Interviewer: The target is a Bradyrhizobium AlpA family transcriptional regulator: MSEVLYLKSAQVRARYGGASDMWIVRRMRDDGFPEPVYFGAQRFWRERDLVTWEKQQIKSPKERPARDMRRVRAAKKVVRA

The starting antibody Fv, numbered sequentially along each chain, is: VH: EVQLQQSGAELVKPGASVKLSCTASGFTFTSPLMHWVKQRPEKGLEWIGRINLNNGETKYDPKFQDKATITADTSSNTAYLQLSSLTSEDTAVYYCAGPYRSGFKYWGQGTTLTVSS VL: DIQMTQSPASLSASVGETVTITCRASGNINDDLAWYQQKQGKSPQLLVYNADNLADGVPSRFSGSGSGTQYSLKINSLQPEDFGSYYCQHVSPYGVTFGGGTKLEIK

Structure prediction before any mutation:
Amino acid sequence: MSEVLYLKSAQVRARYGGASDMWIVRRMRDDGFPEPVYFGAQRFWRERDLVTWEKQQIKSPKERPARDMRRVRAAKKVVRA
Amino acid sequence: EVQLQQSGAELVKPGASVKLSCTASGFTFTSPLMHWVKQRPEKGLEWIGRINLNNGETKYDPKFQDKATITADTSSNTAYLQLSSLTSEDTAVYYCAGPYRSGFKYWGQGTTLTVSS
Amino acid sequence: DIQMTQSPASLSASVGETVTITCRASGNINDDLAWYQQKQGKSPQLLVYNADNLADGVPSRFSGSGSGTQYSLKINSLQPEDFGSYYCQHVSPYGVTFGGGTKLEIK
Repeated sequence: MSEVLYLKSAQVRARYGGASDMWIVRRMRDDGFPEPVYFGAQRFWRERDLVTWEKQQIKSPKERPARDMRRVRAAKKVVRA
Repeated sequence: EVQLQQSGAELVKPGASVKLSCTASGFTFTSPLMHWVKQRPEKGLEWIGRINLNNGETKYDPKFQDKATITADTSSNTAYLQLSSLTSEDTAVYYCAGPYRSGFKYWGQGTTLTVSS
Repeated sequence: DIQMTQSPASLSASVGETVTITCRASGNINDDLAWYQQKQGKSPQLLVYNADNLADGVPSRFSGSGSGTQYSLKINSLQPEDFGSYYCQHVSPYGVTFGGGTKLEIK
């Protein structure tokens, strides 16, 4: 009997190397990342939906991600001091 | 290289319906999302809605929910925009577009729809 | 619902001048903003994404800046081929909003 596993936002972020909540939002915006289900007020993702999405990402050739200038701007601010 | 190829120009009468198409080709499409955008003559860009080509899920701008129906054929990487009860306000160029970061990098060539008696 | 207010609606400038177009969002959009150029009869073309990243092939005289709710597109040393319309855009998982556009005319 297969177990249905639901993950909270923190577990989803940890699954993807400590990604931010904004990373999840942007994956839904751009890459068809699964939308959460709500049990009460809290967001959950079914692990099997994440696995399905991961397989789709792995199969598809992708453009190399553009450098994120928000990180570059933050780094420049630190160095400026 | 992503290419979005749209169907040809349409001339239709008021009250009719029309179905426009957009096919992604030239490689594996990097995002399953396909957006539709309207541009009336000398007007700005208006978002109509989008579809997830993998699962058929749609979202619409509220002002188009009763005008537009977006569908897809995943086997051919084609999205469709159906517009119903056509009026002169539906005369526009319609674009399909694919997302890239915070914007749309991939655009179809546009389909001109003219609604005229 | 994020609203995008773009200004000015039209702008005239001479070749060699520097111009700035602005967009204001009704709430924080976390740098999730793009700029487009559209020449007459053509599809929009992406100039800037993530507020300040130049898309591939875009001349370095174009630059994007801003954060939070205030964003700008700057075109240094205007060229004849820069004539056309410009739009800002915010995309979210729930919807897409374009600015009203700026028509840039070369004197």

Designer: Structures, and whether edits help, hurt or preserve binding, are computed rather than measured.

Interviewer: Heavy Glu57 in CDR-H2 sits near target Glu35, and heavy Ser102 in CDR-H3 grazes target Arg29. Is binding lost with heavy E57N and S102G?

Designer: No, a large gain is predicted, making this the baseline. Heavy Asn57 has no steady contact, but the like-charge pairing is gone. Heavy Gly102 hydrogen-bonds through its backbone to target Asp30, perhaps because glycine allows a closer approach. Either edit could be responsible.

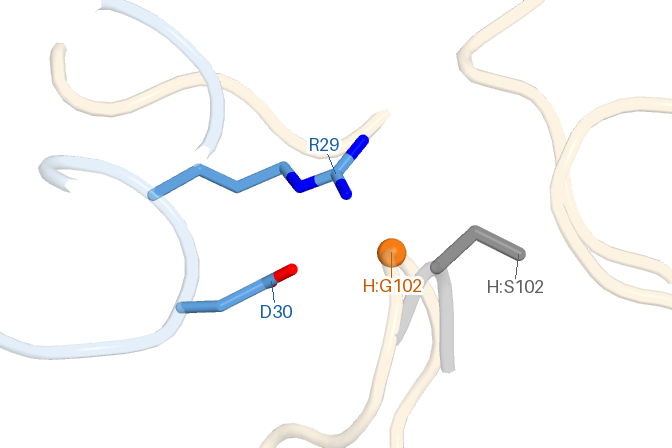
Heavy S102G by target Arg29 and Asp30, with the old side chain gray, the new orange and target residues blue. The close-ups each come from a single predicted structure, whose polar contacts are dashed; a bond that most other predictions lack is treated as absent in the text.

Interviewer: Heavy Gly102 holds that bond, while light Ser92 brushes target Arg29. Do heavy G102L and light S92R do anything to binding?

Designer: Yes, they weaken predicted binding sharply, and no reliable pose emerges. Leucine may crowd the loop, or arginine may repel the target's arginines.

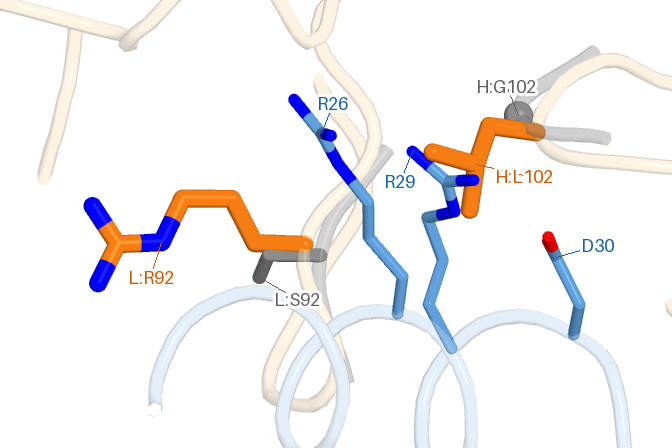
Heavy G102L and light S92R, laid onto the earlier pose, by target Arg26, Arg29 and Asp30.

Interviewer: Light Val91 in CDR-L3 rests against target Arg29. How would light V91T with heavy G102A change the interaction?

Designer: They would likely weaken it. Light Thr91 keeps its contact, but heavy Ala102 loses the bond to target Asp30. Even a methyl may be too much there, though threonine's polarity could contribute.

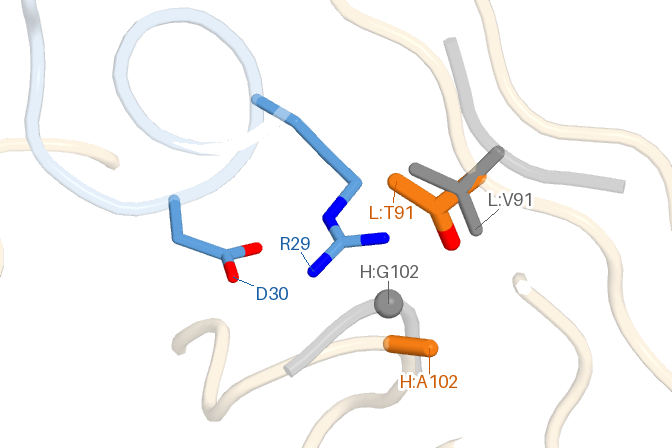
Heavy G102A and light V91T by target Arg29 and Asp30.

Interviewer: In the baseline, heavy Arg50 forms a salt bridge with target Glu35, and heavy Lys105 has no steady partner. Assess whether heavy R50Y and K105W damage binding.

Designer: They do; predicted binding suffers badly, with no trustworthy pose. Losing the bridge or adding two bulky rings could explain it.

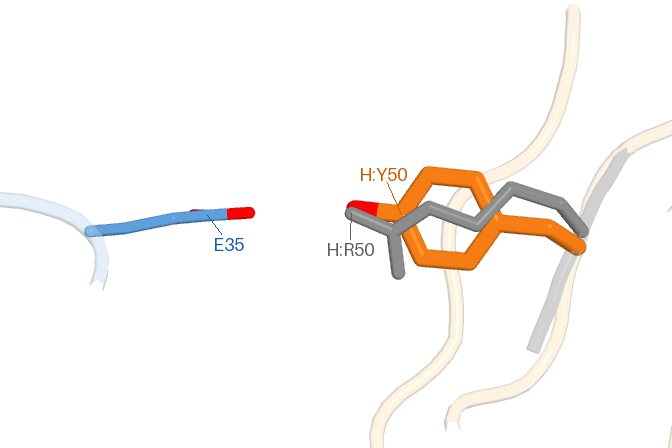
Heavy R50Y, laid onto the earlier pose, by target Glu35.

Interviewer: Heavy Asn54 just reaches target Gln56, and heavy Gly102 still bonds to target Asp30. Categorise heavy N54S with G102S.

Designer: Affinity-reducing, as modelled. Heavy Ser54 remains marginal, while restoring heavy Ser102 removes the Asp30 bond, again suggesting that this spot suits glycine.

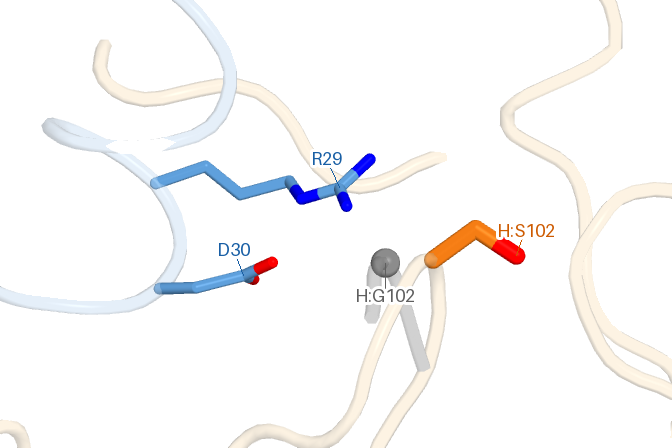
Heavy G102S by target Arg29 and Asp30.

Interviewer: Light Pro93 in CDR-L3 lies against target Val25, Met28 and Arg29. Is binding lost with light P93F?

Designer: No, it's predicted to improve, and this candidate becomes the baseline. The ring covers target Met28, Arg29 and Glu35, probably offering their aliphatic portions a broader surface. The pose shifts: heavy Asn52 and Asn57 hydrogen-bond to Glu35, while heavy Ser31 releases target Asp30.

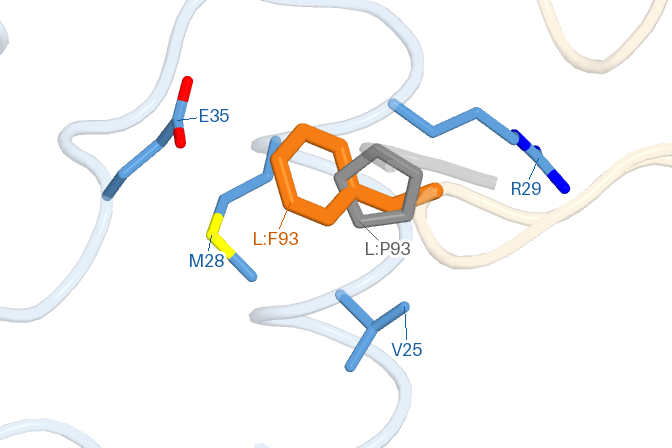
Light P93F by target Val25, Met28, Arg29 and Glu35.

Interviewer: Heavy Leu33 in CDR-H1 now leans on target Arg29, and heavy Asn57 bonds to target Glu35. Do heavy L33P and N57D affect binding at all?

Designer: Yes, they greatly weaken it in the prediction. The pose moves, heavy Pro33 makes only glancing contacts, and heavy Asp57 puts negative charge back beside Glu35. Both lost packing and repulsion plausibly matter.

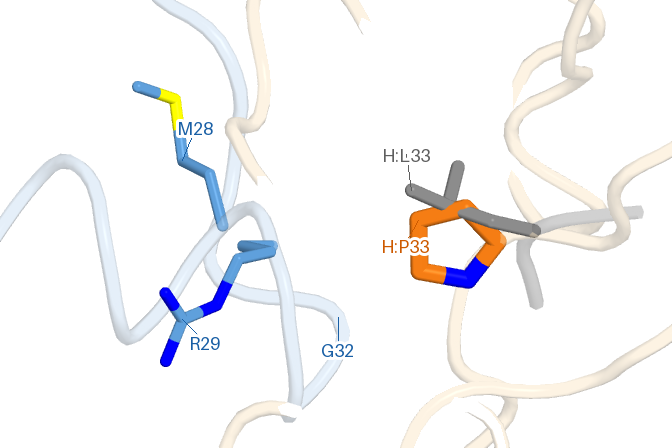
Heavy L33P by target Met28, Arg29 and Gly32.

Interviewer: Light Asp32 in CDR-L1 forms salt bridges with target Arg26 and Arg29. How would light D32W change the interaction?

Designer: It would weaken it severely, by prediction. Tryptophan settles against target Met22 and Val25, the pose shifts, and the heavy chain's hydrogen bonds to target Glu35 disappear. Hydrophobic contact apparently cannot replace charge pairing with both arginines.

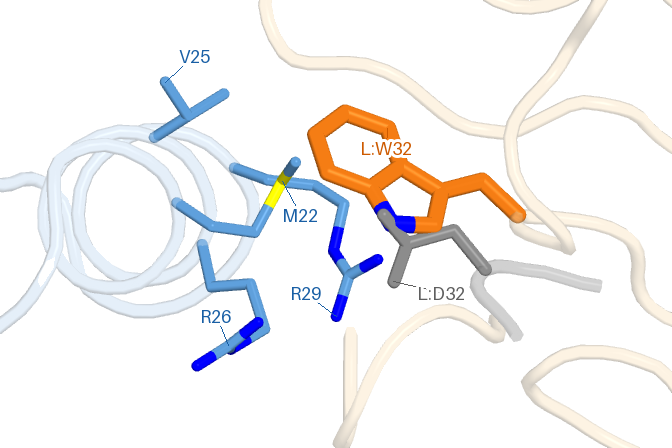
Light D32W by target Met22, Val25, Arg26 and Arg29.

Interviewer: Light Val91 both touches target Arg29 and bonds to it through the backbone. Assess whether light V91F damages binding.

Designer: It doesn't; predicted binding is stable, and the baseline stays. Both contacts persist. Light Asn50 gains a hydrogen bond to Arg29 while heavy Arg101 loses one to target Glu63, possibly an even trade.

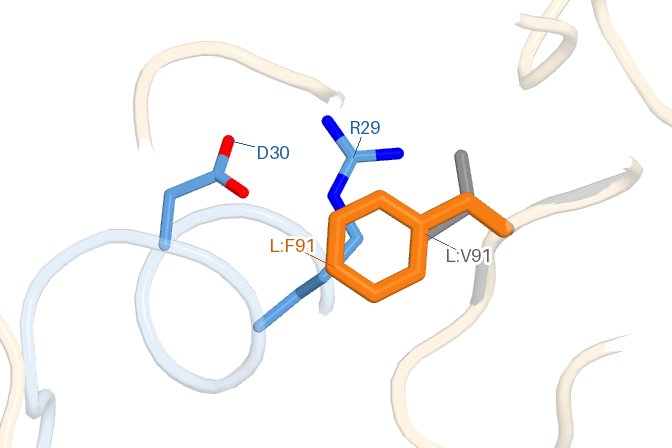
Light V91F by target Arg29 and Asp30.

Interviewer: Light Phe93 spans target Met28, Arg29 and Glu35. Categorise light F93L.

Designer: Strongly affinity-reducing, as computed. Leucine reaches target Val25 and Met28 instead, and the shifted pose loses the heavy chain's hydrogen bonds to Glu35. Being hydrophobic seems insufficient without the ring's shape.

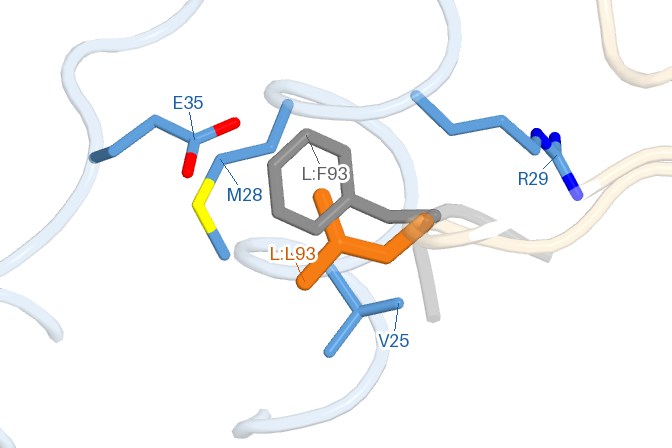
Light F93L by target Val25, Met28, Arg29 and Glu35.

Interviewer: Light Asp52 in CDR-L2 has no steady contact, and light Val91 holds target Arg29. Is binding lost with light D52T and V91F together?

Designer: No, a gain is predicted, and both enter the baseline. In a shifted pose, light Phe91 keeps Arg29, light Asn50 bonds to it, and heavy Ser31 regains target Asp30's backbone. V91F alone was neutral, so D52T appears to matter, perhaps only in combination. Light Thr52 has no steady contact to explain why.

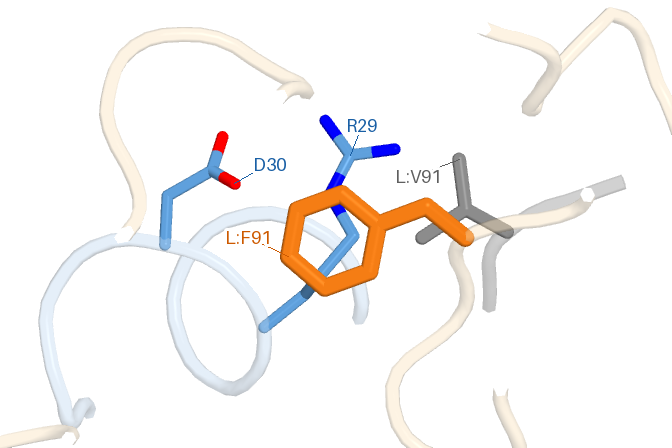
Light V91F by target Arg29 and Asp30.

Interviewer: Heavy Arg101 skims target Arg29, Asp30, Arg64 and Pro65, while light Phe91 presses on Arg29. Do heavy R101K and light F91Q do anything to binding?

Designer: Yes, predicted binding falls steeply. Heavy Lys101 skims only Arg29 and Asp30. Light Gln91 keeps its contacts, but light Asn50 loses its bond to Arg29. These modest changes don't fully explain the drop.

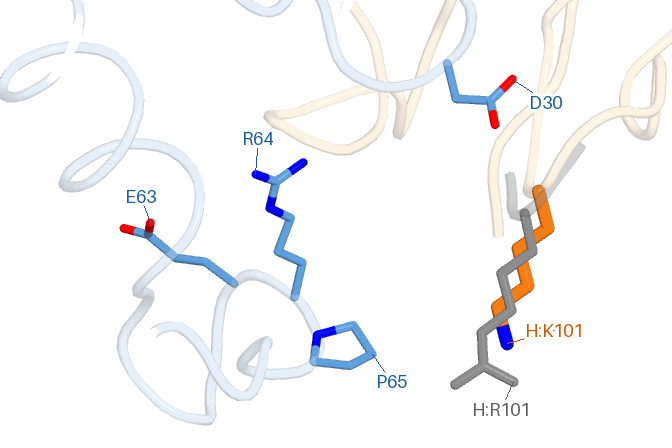
Heavy R101K by target Asp30, Glu63, Arg64 and Pro65.

Interviewer: Heavy Ser31 bonds to target Asp30's backbone, and light Phe91 holds target Arg29. How would heavy S31N with light F91W change the interaction?

Designer: They would likely weaken it. Heavy Asn31 bonds to the backbones of both target residues, and light Trp91 keeps Arg29. But the pose shifts and heavy Gly102 loses Asp30, which may outweigh new hydrogen bonds to target Glu35.

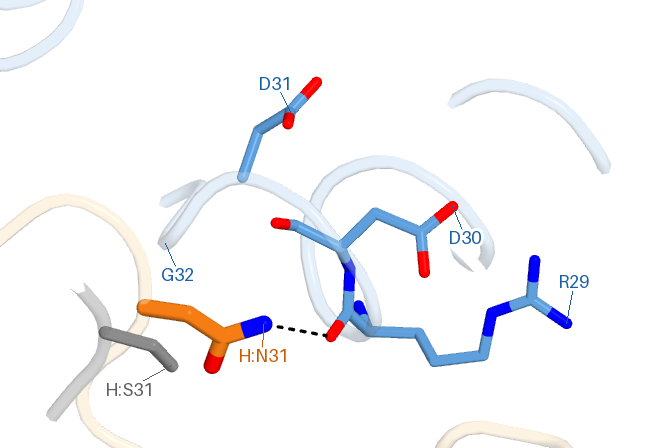
Heavy S31N, with the old binder laid onto the new pose, by target Arg29, Asp30, Asp31 and Gly32.

Interviewer: Heavy Lys105 now forms a salt bridge with target Glu63, and light Phe93 covers target Met28, Arg29 and Glu35. Assess whether heavy K105L and light F93L damage binding.

Designer: They do; modelled binding suffers. The bridge goes, and light Leu93 trades Glu35 for target Val25, though heavy Arg50 picks up Glu35. F93L already hurt alone, so the lysine's contribution is uncertain.

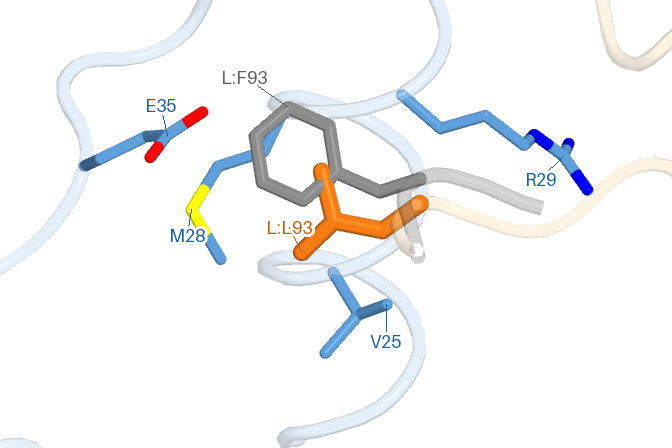
Light F93L by target Val25, Met28, Arg29 and Glu35.

Interviewer: Heavy Leu33 nestles against target Arg29 and Gly32, and heavy Gly102 bonds to target Asp30. Categorise heavy L33W with G102K.

Designer: Predicted to be strongly affinity-reducing, without a dependable pose. Both add bulk where the fit is probably close.

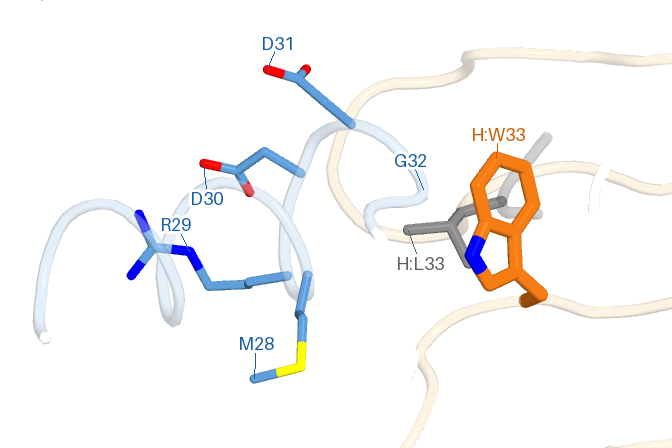
Heavy L33W by target Met28, Arg29, Asp30, Asp31 and Gly32.

Interviewer: Heavy Pro32 rests on target Gly32. Is binding lost with heavy P32D?

Designer: Yes, predicted binding declines. Aspartate hydrogen-bonds to target Gln56 but gives up the Gly32 contact. Proline's rigidity may be missed, or nearby target Asp30 and Asp31 may disfavor another acid.

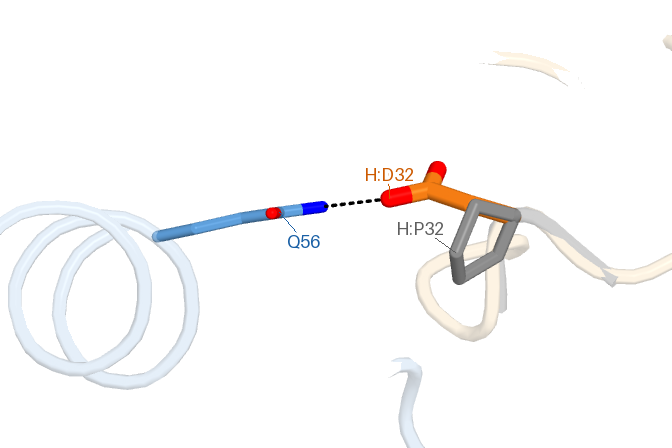
Heavy P32D, with the old binder laid onto the new pose, by target Gln56.

Interviewer: Heavy Asn57 hydrogen-bonds to target Glu35. Does heavy N57Y do anything to binding?

Designer: Not really, it's predicted to be neutral, so asparagine stays. Tyrosine hardly contacts Glu35, suggesting that avoiding negative charge matters more here than the bond.

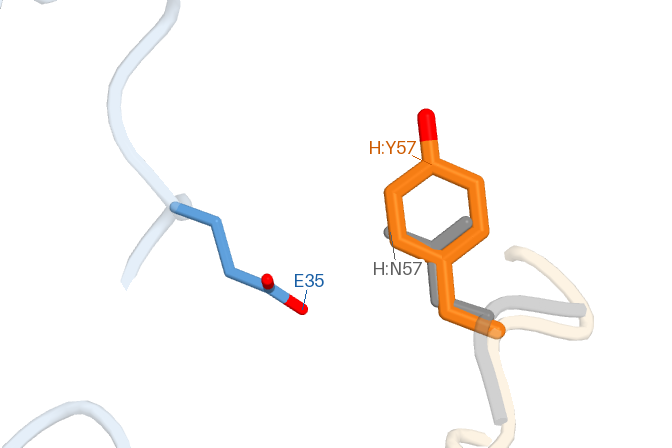
Heavy N57Y by target Glu35.

Interviewer: Which design is best overall?

Designer: The one carrying heavy E57N and S102G with light D52T, V91F and P93F. It has a confident modelled interface and far better predicted binding than the start: VH: EVQLQQSGAELVKPGASVKLSCTASGFTFTSPLMHWVKQRPEKGLEWIGRINLNNGNTKYDPKFQDKATITADTSSNTAYLQLSSLTSEDTAVYYCAGPYRGGFKYWGQGTTLTVSS VL: DIQMTQSPASLSASVGETVTITCRASGNINDDLAWYQQKQGKSPQLLVYNATNLADGVPSRFSGSGSGTQYSLKINSLQPEDFGSYYCQHFSFYGVTFGGGTKLEIK

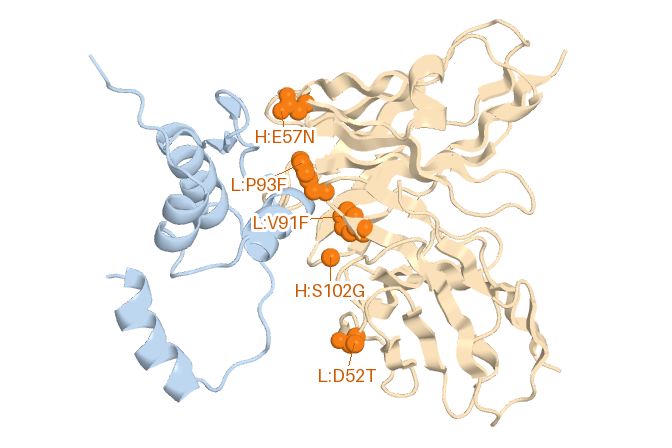
The final complex, target pale blue and binder pale orange, with side chains that differ from the start as orange spheres.

Interviewer: What does this target want from a binder?

Designer: The predictions favor a close fit around the helix bearing target Arg26, Arg29 and Asp30. The clearest preferences are acidic light Asp32 for the two arginines, aromatic light Phe93 across target Met28, Arg29 and Glu35, and heavy Pro32 against target Gly32. Light position 91 accepts valine or phenylalanine against Arg29, with phenylalanine favored alongside light Thr52.

Paired edits suggest, less firmly, keeping heavy Gly102 for its backbone bond to target Asp30, medium-sized heavy Leu33 against Arg29, and an uncharged heavy position 57. The predictions argue against an acid facing target Glu35, any side chain at heavy position 102, and trading the light Asp32 salt bridges for hydrophobic bulk.